# Design review: a minibinder against orotidine 5'-phosphate decarboxylase

The target was orotidine 5'-phosphate decarboxylase from Gammaproteobacteria.

Target sequence: MKTKKVHSILHNVIDPSSCRLKIGKEMFTRFGPQFVTQLQQQGFDIFLDLKFHDIPNTVARAVAAAADLGVWMVNVHASGGSRMMRAAKESLSSFGKEAPLLTAVTVLTSMDQSDLH

Starting binder: QTIDFSDHHMYRVELDDGDRILLLAGKDDNYYAFVLEGSRLRLYRVTKEDMEEILDEGRVLFEYRQ

This is the structural model for those sequences.
Amino acid sequence: MKTKKVHSILHNVIDPSSCRLKIGKEMFTRFGPQFVTQLQQQGFDIFLDLKFHDIPNTVARAVAAAADLGVWMVNVHASGGSRMMRAAKESLSSFGKEAPLLTAVTVLTSMDQSDLH
Amino acid sequence: QTIDFSDHHMYRVELDDGDRILLLAGKDDNYYAFVLEGSRLRLYRVTKEDMEEILDEGRVLFEYRQ
């Protein structure tokens, strides 16, 4: 009878209700939307941390795609400007209560006055 | 409250019963295993020692290159 040694050490399961999972560019590129869907099926809320930064229409379509995927939160770069951020927010208007949270990320200390000359 | 995998080193491992594990080794001694059992995906917190045991006992299908 073979030893089930590895399964005996897999006992500290993470309860989906106790945390959220942040999935960034690397993991999303490697494992794609089906990985996100599988985690959501287990009850996890997903923060899809892709920091969209493109012309307004492209970002709006990407944010709507994240909303279709059912994620809890998605983000954009604030440096994309007001037209891009408005387009992203407006793309969520048809999702109602099912819309993800939408946040904007800023470039912090590396963009102070001395760096921006 | 939020688990971030962005800086994790990752391995795909197959166990002798056919189960597949994605191991994640992060900074700050945070180690995780995603285990696909049939169609169900579960997440475990593991110790460094547990991860090393999984790597020793399982078959590493590949290590994700950086």
């Amino acid at each position: 009878m073979k030893t089930k040694k590895v399964h005996s050490i897999l006992h500290n399961v993470i309860d989906p209700s106790s945390c959220r999972l942040k999935i960034g560019k690397e993991m999303f590129t490697r494992f794609g939307p089906q990985f996100v869907t599988q985690l959501q099926q287990q009850g996890f809320d997903i923060f899809l941390d892709l920091k969209f930064h493109d012309i307004p229409n492209t970002v709006a379509r990407a944010v709507a795609a994240a909303a279709d995927l059912g994620v809890w939160m998605v983000n954009v770069h604030a440096s994309g400007g007001s037209r891009m951020m408005r387009a992203a927010k407006e793309s969520l208007s048809s999702f109602g209560k099912e819309a993800p949270l939408l946040t904007a990320v800023t470039v912090l200390t590396s963009m102070d006055q001395s760096d921006l000359h | 409250q939020t688990i971030d995998f962005s800086d994790h080193h990752m391995y795909r491992v197959e166990l002798d019963d056919g189960d597949r594990i994605l191991l994640l080794a992060g900074k700050d001694d945070n180690y995780y295993a995603f285990v696909l059992e049939g169609s169900r995906l579960r997440l475990y917190r593991v110790t460094k020692e547990d991860m090393e045991e999984i790597l020793d006992e399982g078959r590493v299908l590949f290590e994700y290159r950086q």

Every structure and effect described here came from a model's prediction of the interface, and none was measured.

## A33Y, F34M and Y44V

Swapping in A33Y, F34M and Y44V gave a large predicted loss against the starting design. In the binder's third strand, Tyr33 reached target Val6, but Met34 held only Phe35 of the target's Phe35/Leu39 pair. On the next strand, Val44 no longer reached target Leu10 and His11. Removing aromatic surface probably loosened the fit, though the swaps could not be judged separately.

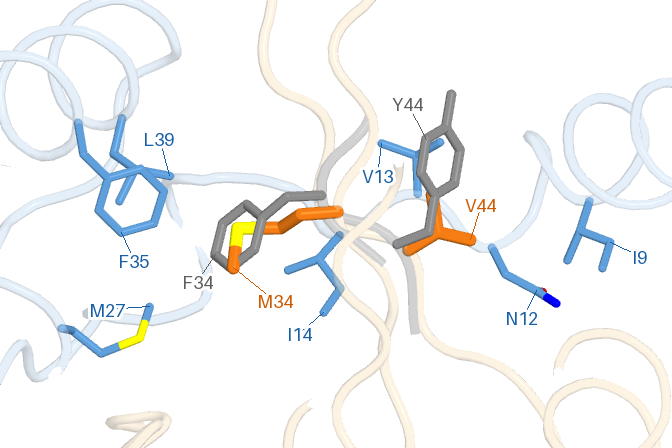
Y44V and F34M near target Asn12, Val13, Phe35 and Leu39, with old side chains gray, new ones orange and target residues blue. The close-ups each come from a single predicted structure, whose polar contacts are dashed; the text counts only contacts that most of the models share.

## F5K, D19S and Y44F

The variant with F5K, D19S and Y44F was expected to be a much weaker binder. It could not be placed reliably, so its contacts were unknown. Binder Phe5 had rested on target Leu21, Ile23 and Met27, a nonpolar patch ill suited to lysine. That was a plausible cause, but Asp19 had hydrogen-bonded to target His7, and removing the Tyr44 hydroxyl might also have mattered.

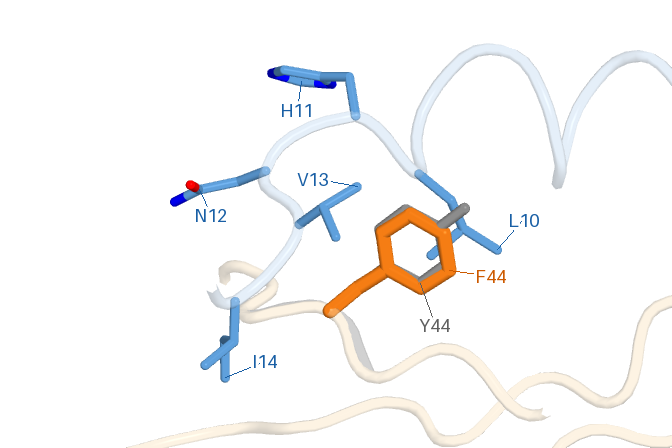
Y44F beside the target stretch from Leu10 to Ile14.

## F62W and R65P

Together, F62W and R65P were predicted to be beneficial, and this variant became the current lead. Phe62, in the binder's fifth strand, had lacked a consistent partner, whereas the larger Trp62 reached target Phe31. Pro65 gave up only a glancing contact with target Arg30. The added aromatic packing was the likeliest explanation, although neither swap was tried alone.

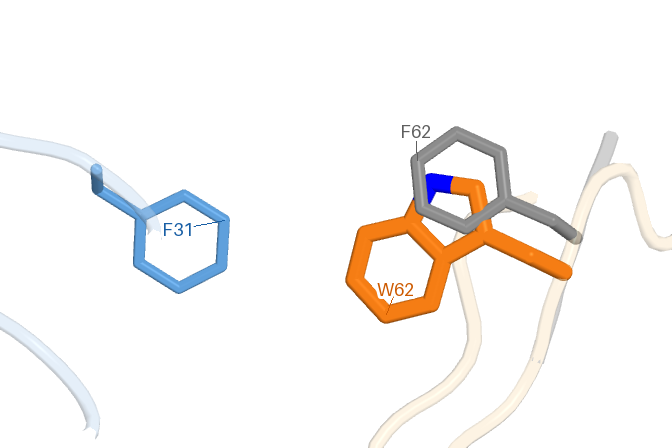
F62W next to target Phe31.

## L15P and L41F

A predicted loss followed L15P and L41F. Binder Pro15 still touched target Val6, and Phe41 kept leucine's partners on a target helix, Phe35, Gln38 and Leu39, so these contacts did not explain it. Proline may have disturbed the first strand, or the bulkier ring may have shifted the sheet, where Leu24 lost target Met27 and Leu43 lost target Leu21.

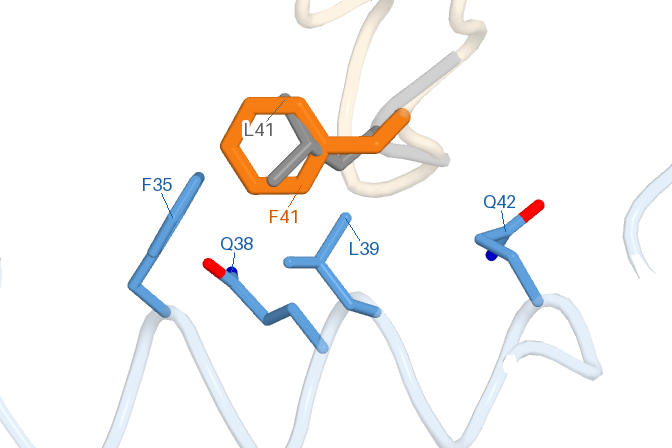
L41F among target Phe35, Gln38, Leu39 and Gln42.

## Q1M, T2I and S39N

The combination of Q1M, T2I and S39N was predicted to be neutral and was not kept. At the binder's N-terminus, Met1 added packing against target Cys19, and Ile2 extended from target Lys22 to Arg20 and Trp72. Asn39, in a binder loop, only grazed target Gln42. Broader contact alone did not improve the design.

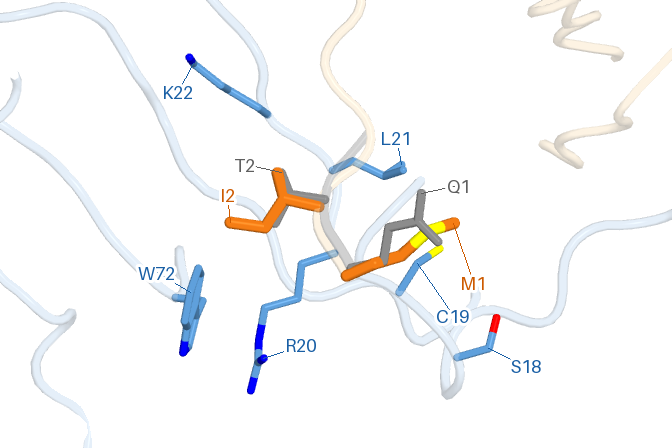
T2I and Q1M near target Cys19, Arg20, Lys22 and Trp72.

## Q1M and D29G

Pairing Q1M with D29G left predicted binding about the same, and the current lead stood. Binder Met1 preserved the backbone hydrogen bond to target Arg20, which needs no particular side chain. Binder loop position 29 made no lasting contact as either aspartate or glycine.

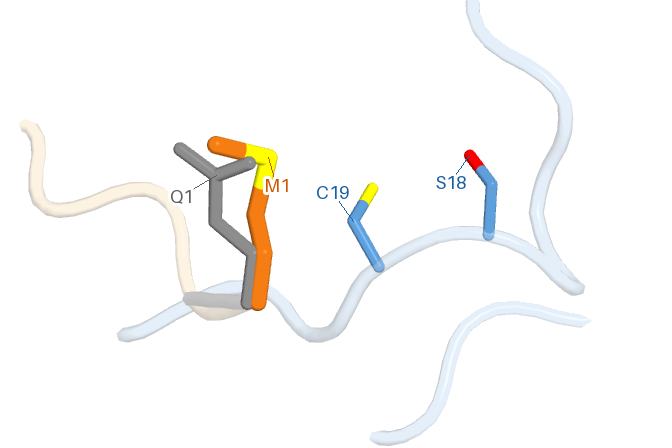
Q1M beside target Ser18 and Cys19.

## T2I and L41I

T2I with L41I brought neither a predicted gain nor a loss, and the variant was set aside. Binder Ile2 again reached target Trp72, while Ile41 retained target Phe35, Gln38 and Leu39. An aliphatic side chain of leucine's size appeared acceptable against this helix.

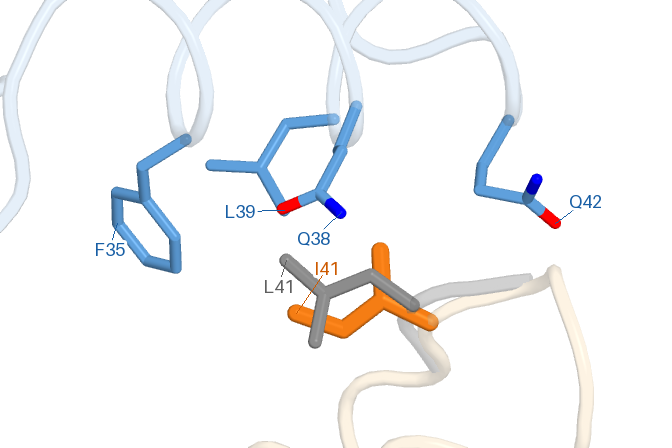
L41I facing target Phe35, Gln38, Leu39 and Gln42.

## Q1P, T2I and R20T

The variant carrying Q1P, T2I and R20T was expected to be a stronger binder and became the current lead, with F62W and R65P retained. Binder Pro1 kept the backbone bond to target Arg20, and Ile2 lay against target Arg20, Lys22 and Trp72. The binder's own position 20, in the second strand, had no stable contact before or after. Elsewhere, binder Leu15 and Asp16 engaged target Met1 through packing and hydrogen bonds, respectively.

Because T2I had already appeared in neutral variants, it probably did not account for the gain alone. Proline may have stiffened the terminus, or Thr20 may have acted indirectly.

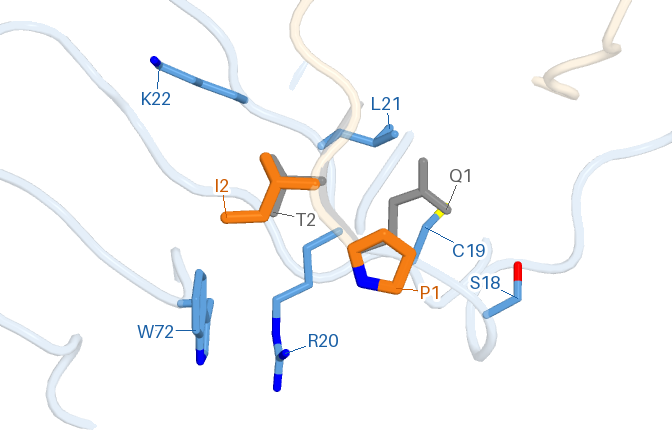
T2I and Q1P alongside target Ser18 to Lys22 and Trp72.

## D4N, R45L and D50E

D4N, R45L and D50E were predicted to be neutral as a set and were not carried forward. Binder Asn4 stayed against target Lys22 but lacked the charge for aspartate's salt bridge. Leu45 kept the fourth strand's backbone bond to target Asn12 and added packing there, while Glu50, in the binder's helix, reached target Leu10 as well as Ile9. The new packing may have offset the loss of the salt bridge and of contacts with target Met1.

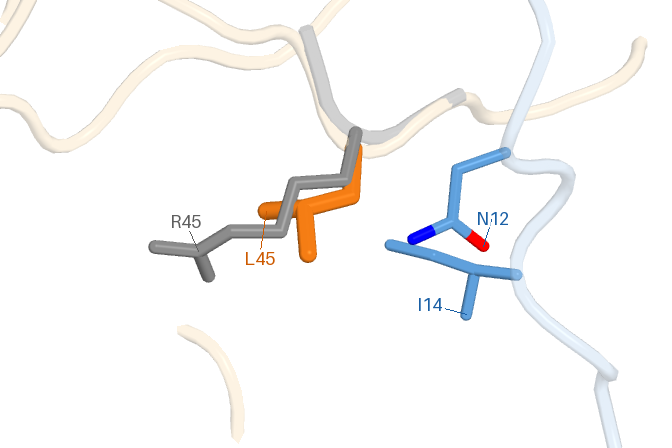
R45L with target Asn12 and Ile14.

## I2Q, F34W and Y44M

Introducing I2Q, F34W and Y44M was predicted to be strongly deleterious. Binder Gln2 let go of target Arg20 and Trp72, and Met44 lost target His11. Trp34 kept phenylalanine's partners and added target Leu21, but its bulk may have strained the fit, since binder Leu22 parted from target Phe35. Any of the swaps could have contributed.

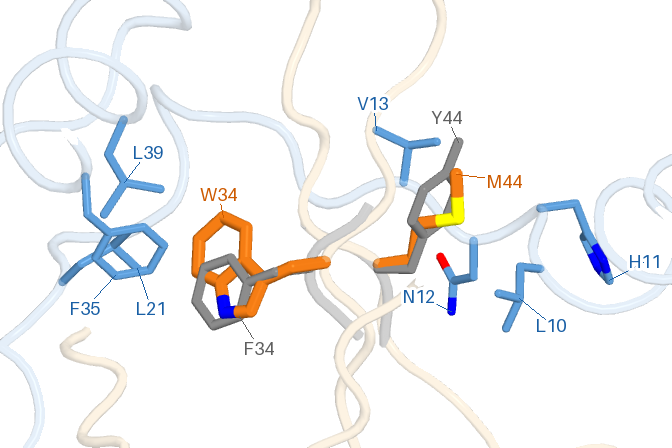
Y44M and F34W near target Leu10 to Val13, Leu21, Phe35 and Leu39.

## L41N and E57D

With L41N and E57D, the design was expected to be a weaker binder. Polar Asn41 traded packing against target Phe35, Gln38 and Leu39 for a hydrogen bond from its backbone to target Gln42. In the binder's helix, the shorter Asp57 touched target Lys2 but lost target Met1 and the salt bridge to Lys5. The new contacts seemed a poor return for the lost nonpolar cover and charge pairing.

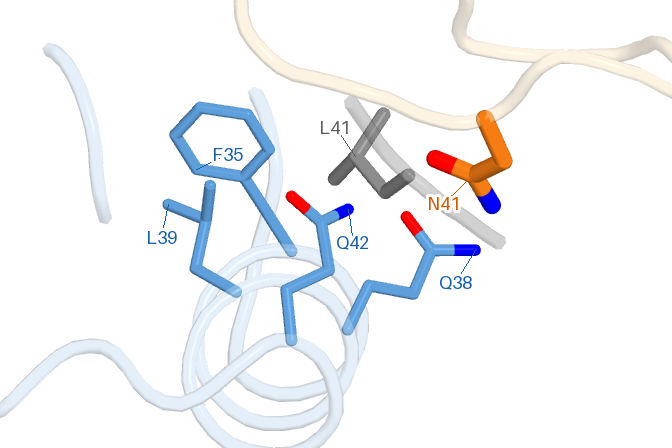
L41N opposite target Phe35, Gln38, Leu39 and Gln42.

## E53N and Y64N

Predicted binding was essentially unchanged by E53N and Y64N, so neither was adopted. Binder Asn53 gave up glutamate's salt bridge to target Lys5 and its contact with Ile9. Asn64, in the fifth strand, exchanged packing against target Arg30 for a hydrogen bond to Glu26. These positions looked tolerant, perhaps because binder Ile54 picked up target Val6 and Trp62 picked up target Arg30.

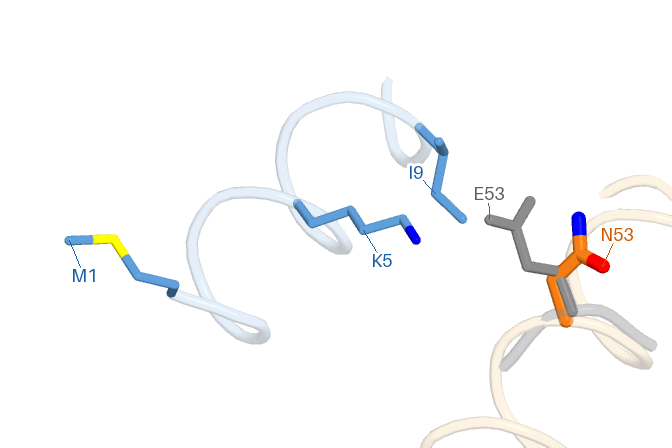
E53N near target Met1, Lys5 and Ile9.

## L22E and F34Y

L22E and F34Y produced a large predicted loss. Leu22, in the binder's second strand, had sat against target Phe31 and Phe35, whereas Glu22 held neither. Binder Tyr34 kept target Phe35 but lost Leu39. Both swaps brought polar groups to a hydrophobic surface, where burying them was probably costly.

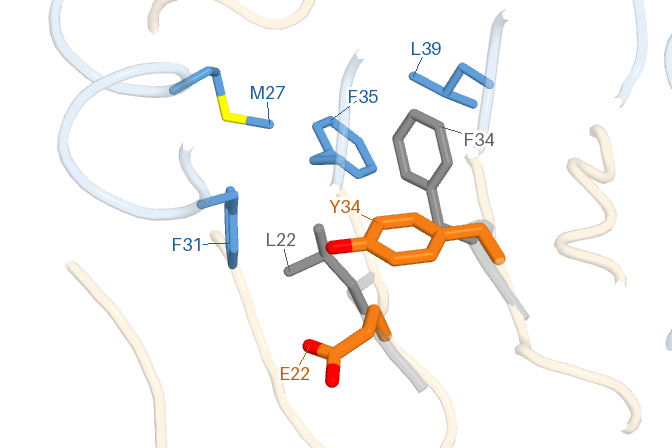
F34Y and L22E with target Met27, Phe31, Phe35 and Leu39.

## I3W, F34R and R40T

The variant combining I3W, F34R and R40T was expected to be a far weaker binder, and no dependable bound arrangement emerged. Binder Ile3 had fitted against target Cys19 and Leu21 while its backbone paired with target Arg20 and Lys22, and tryptophan may have crowded that pairing. Arg34 put a charge where phenylalanine had met nonpolar residues, and Thr40 replaced an arginine that had hydrogen-bonded to target Gln42. Their separate effects remained unknown.

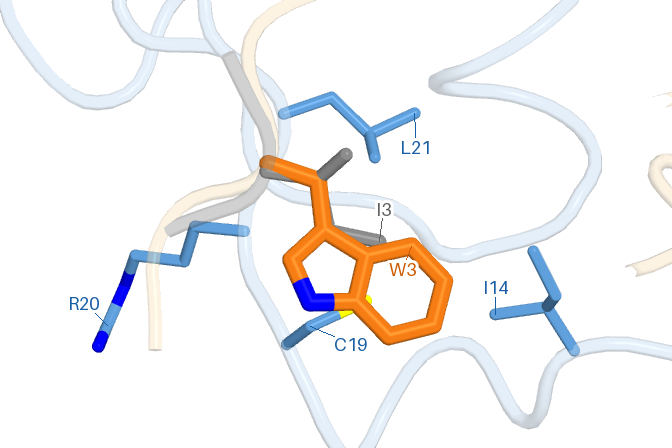
I3W beside target Ile14, Cys19, Arg20 and Leu21.

## L22F and D50E

L22F plus D50E was predicted to be deleterious. Binder Phe22 touched target Phe31 but no longer Phe35, while Glu50 stayed on target Ile9. Binder Asp16 also lost its hydrogen bonds to target Met1. Since D50E had been part of a neutral variant, L22F was the likelier cause, suggesting that position 22 needed leucine's shape as well as its hydrophobicity.

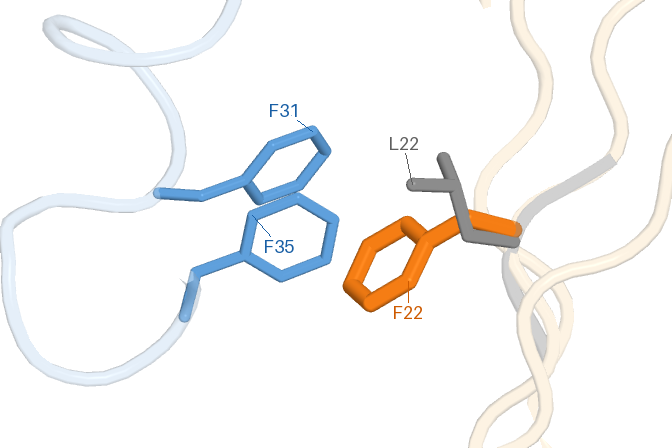
L22F next to target Phe31 and Phe35.

## I2F and L43Y

I2F and L43Y led to a large predicted loss, with the complex too uncertain for contacts to be read. Binder Leu43 had nestled among target Ile14, Leu21 and Phe44 while its backbone bonded to Ile14. Tyrosine may have been too large or polar for that space, although Phe2 could also have upset the N-terminal packing.

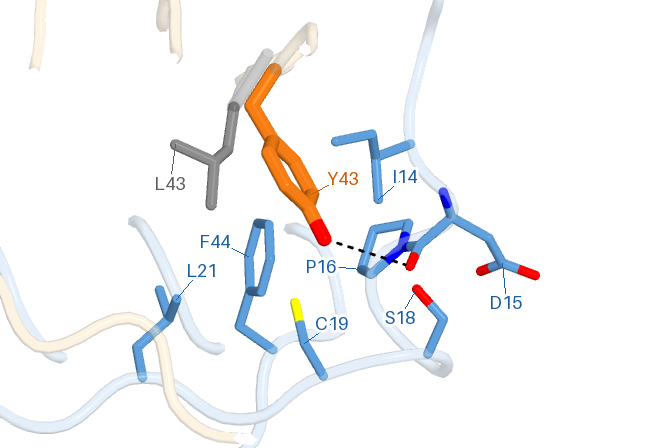
L43Y among target Ile14, Cys19, Leu21 and Phe44.

## The design with Q1P, T2I, R20T, F62W and R65P

The best design overall carried Q1P, T2I, R20T, F62W and R65P. Its interface was modelled with confidence, and it was expected to be a much stronger binder than the starting design.

Final binder: PIIDFSDHHMYRVELDDGDTILLLAGKDDNYYAFVLEGSRLRLYRVTKEDMEEILDEGRVLWEYPQ

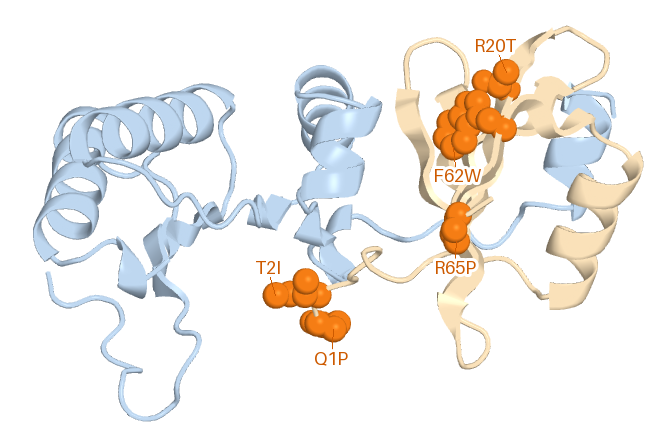
The whole final complex, with the target pale blue, the binder pale orange and side chains that differ from the start shown as orange spheres.

## What the predictions favored

The predictions favored a closely fitted hydrophobic sheet against target Phe31, Phe35 and Leu39. On the binder, that meant leucine at 22, phenylalanine at 34, leucine or isoleucine at 41, and probably tryptophan at 62. Binder Leu43 and Phe5 covered the patch around target Leu21, and Tyr44 lay along target Leu10 to Val13. Every variant that replaced Phe34 or Tyr44 showed a large predicted loss, although swaps always came in groups, so each preference remained an inference.

Backbone hydrogen bonds tied the binder's N-terminus to target Arg20 and Lys22, and its fourth strand to target Asn12 and Ile14. The favored terminus had Pro1, Ile2 and Ile3, accompanied by Thr20 in the sheet. Binder positions 4, 45, 50, 53 and 64 accepted changes, even ones that removed a salt bridge. The predictions argued against proline in the first strand, against charged or polar groups on the hydrophobic face, and against larger rings at binder positions 3, 22, 34, 41 and 43.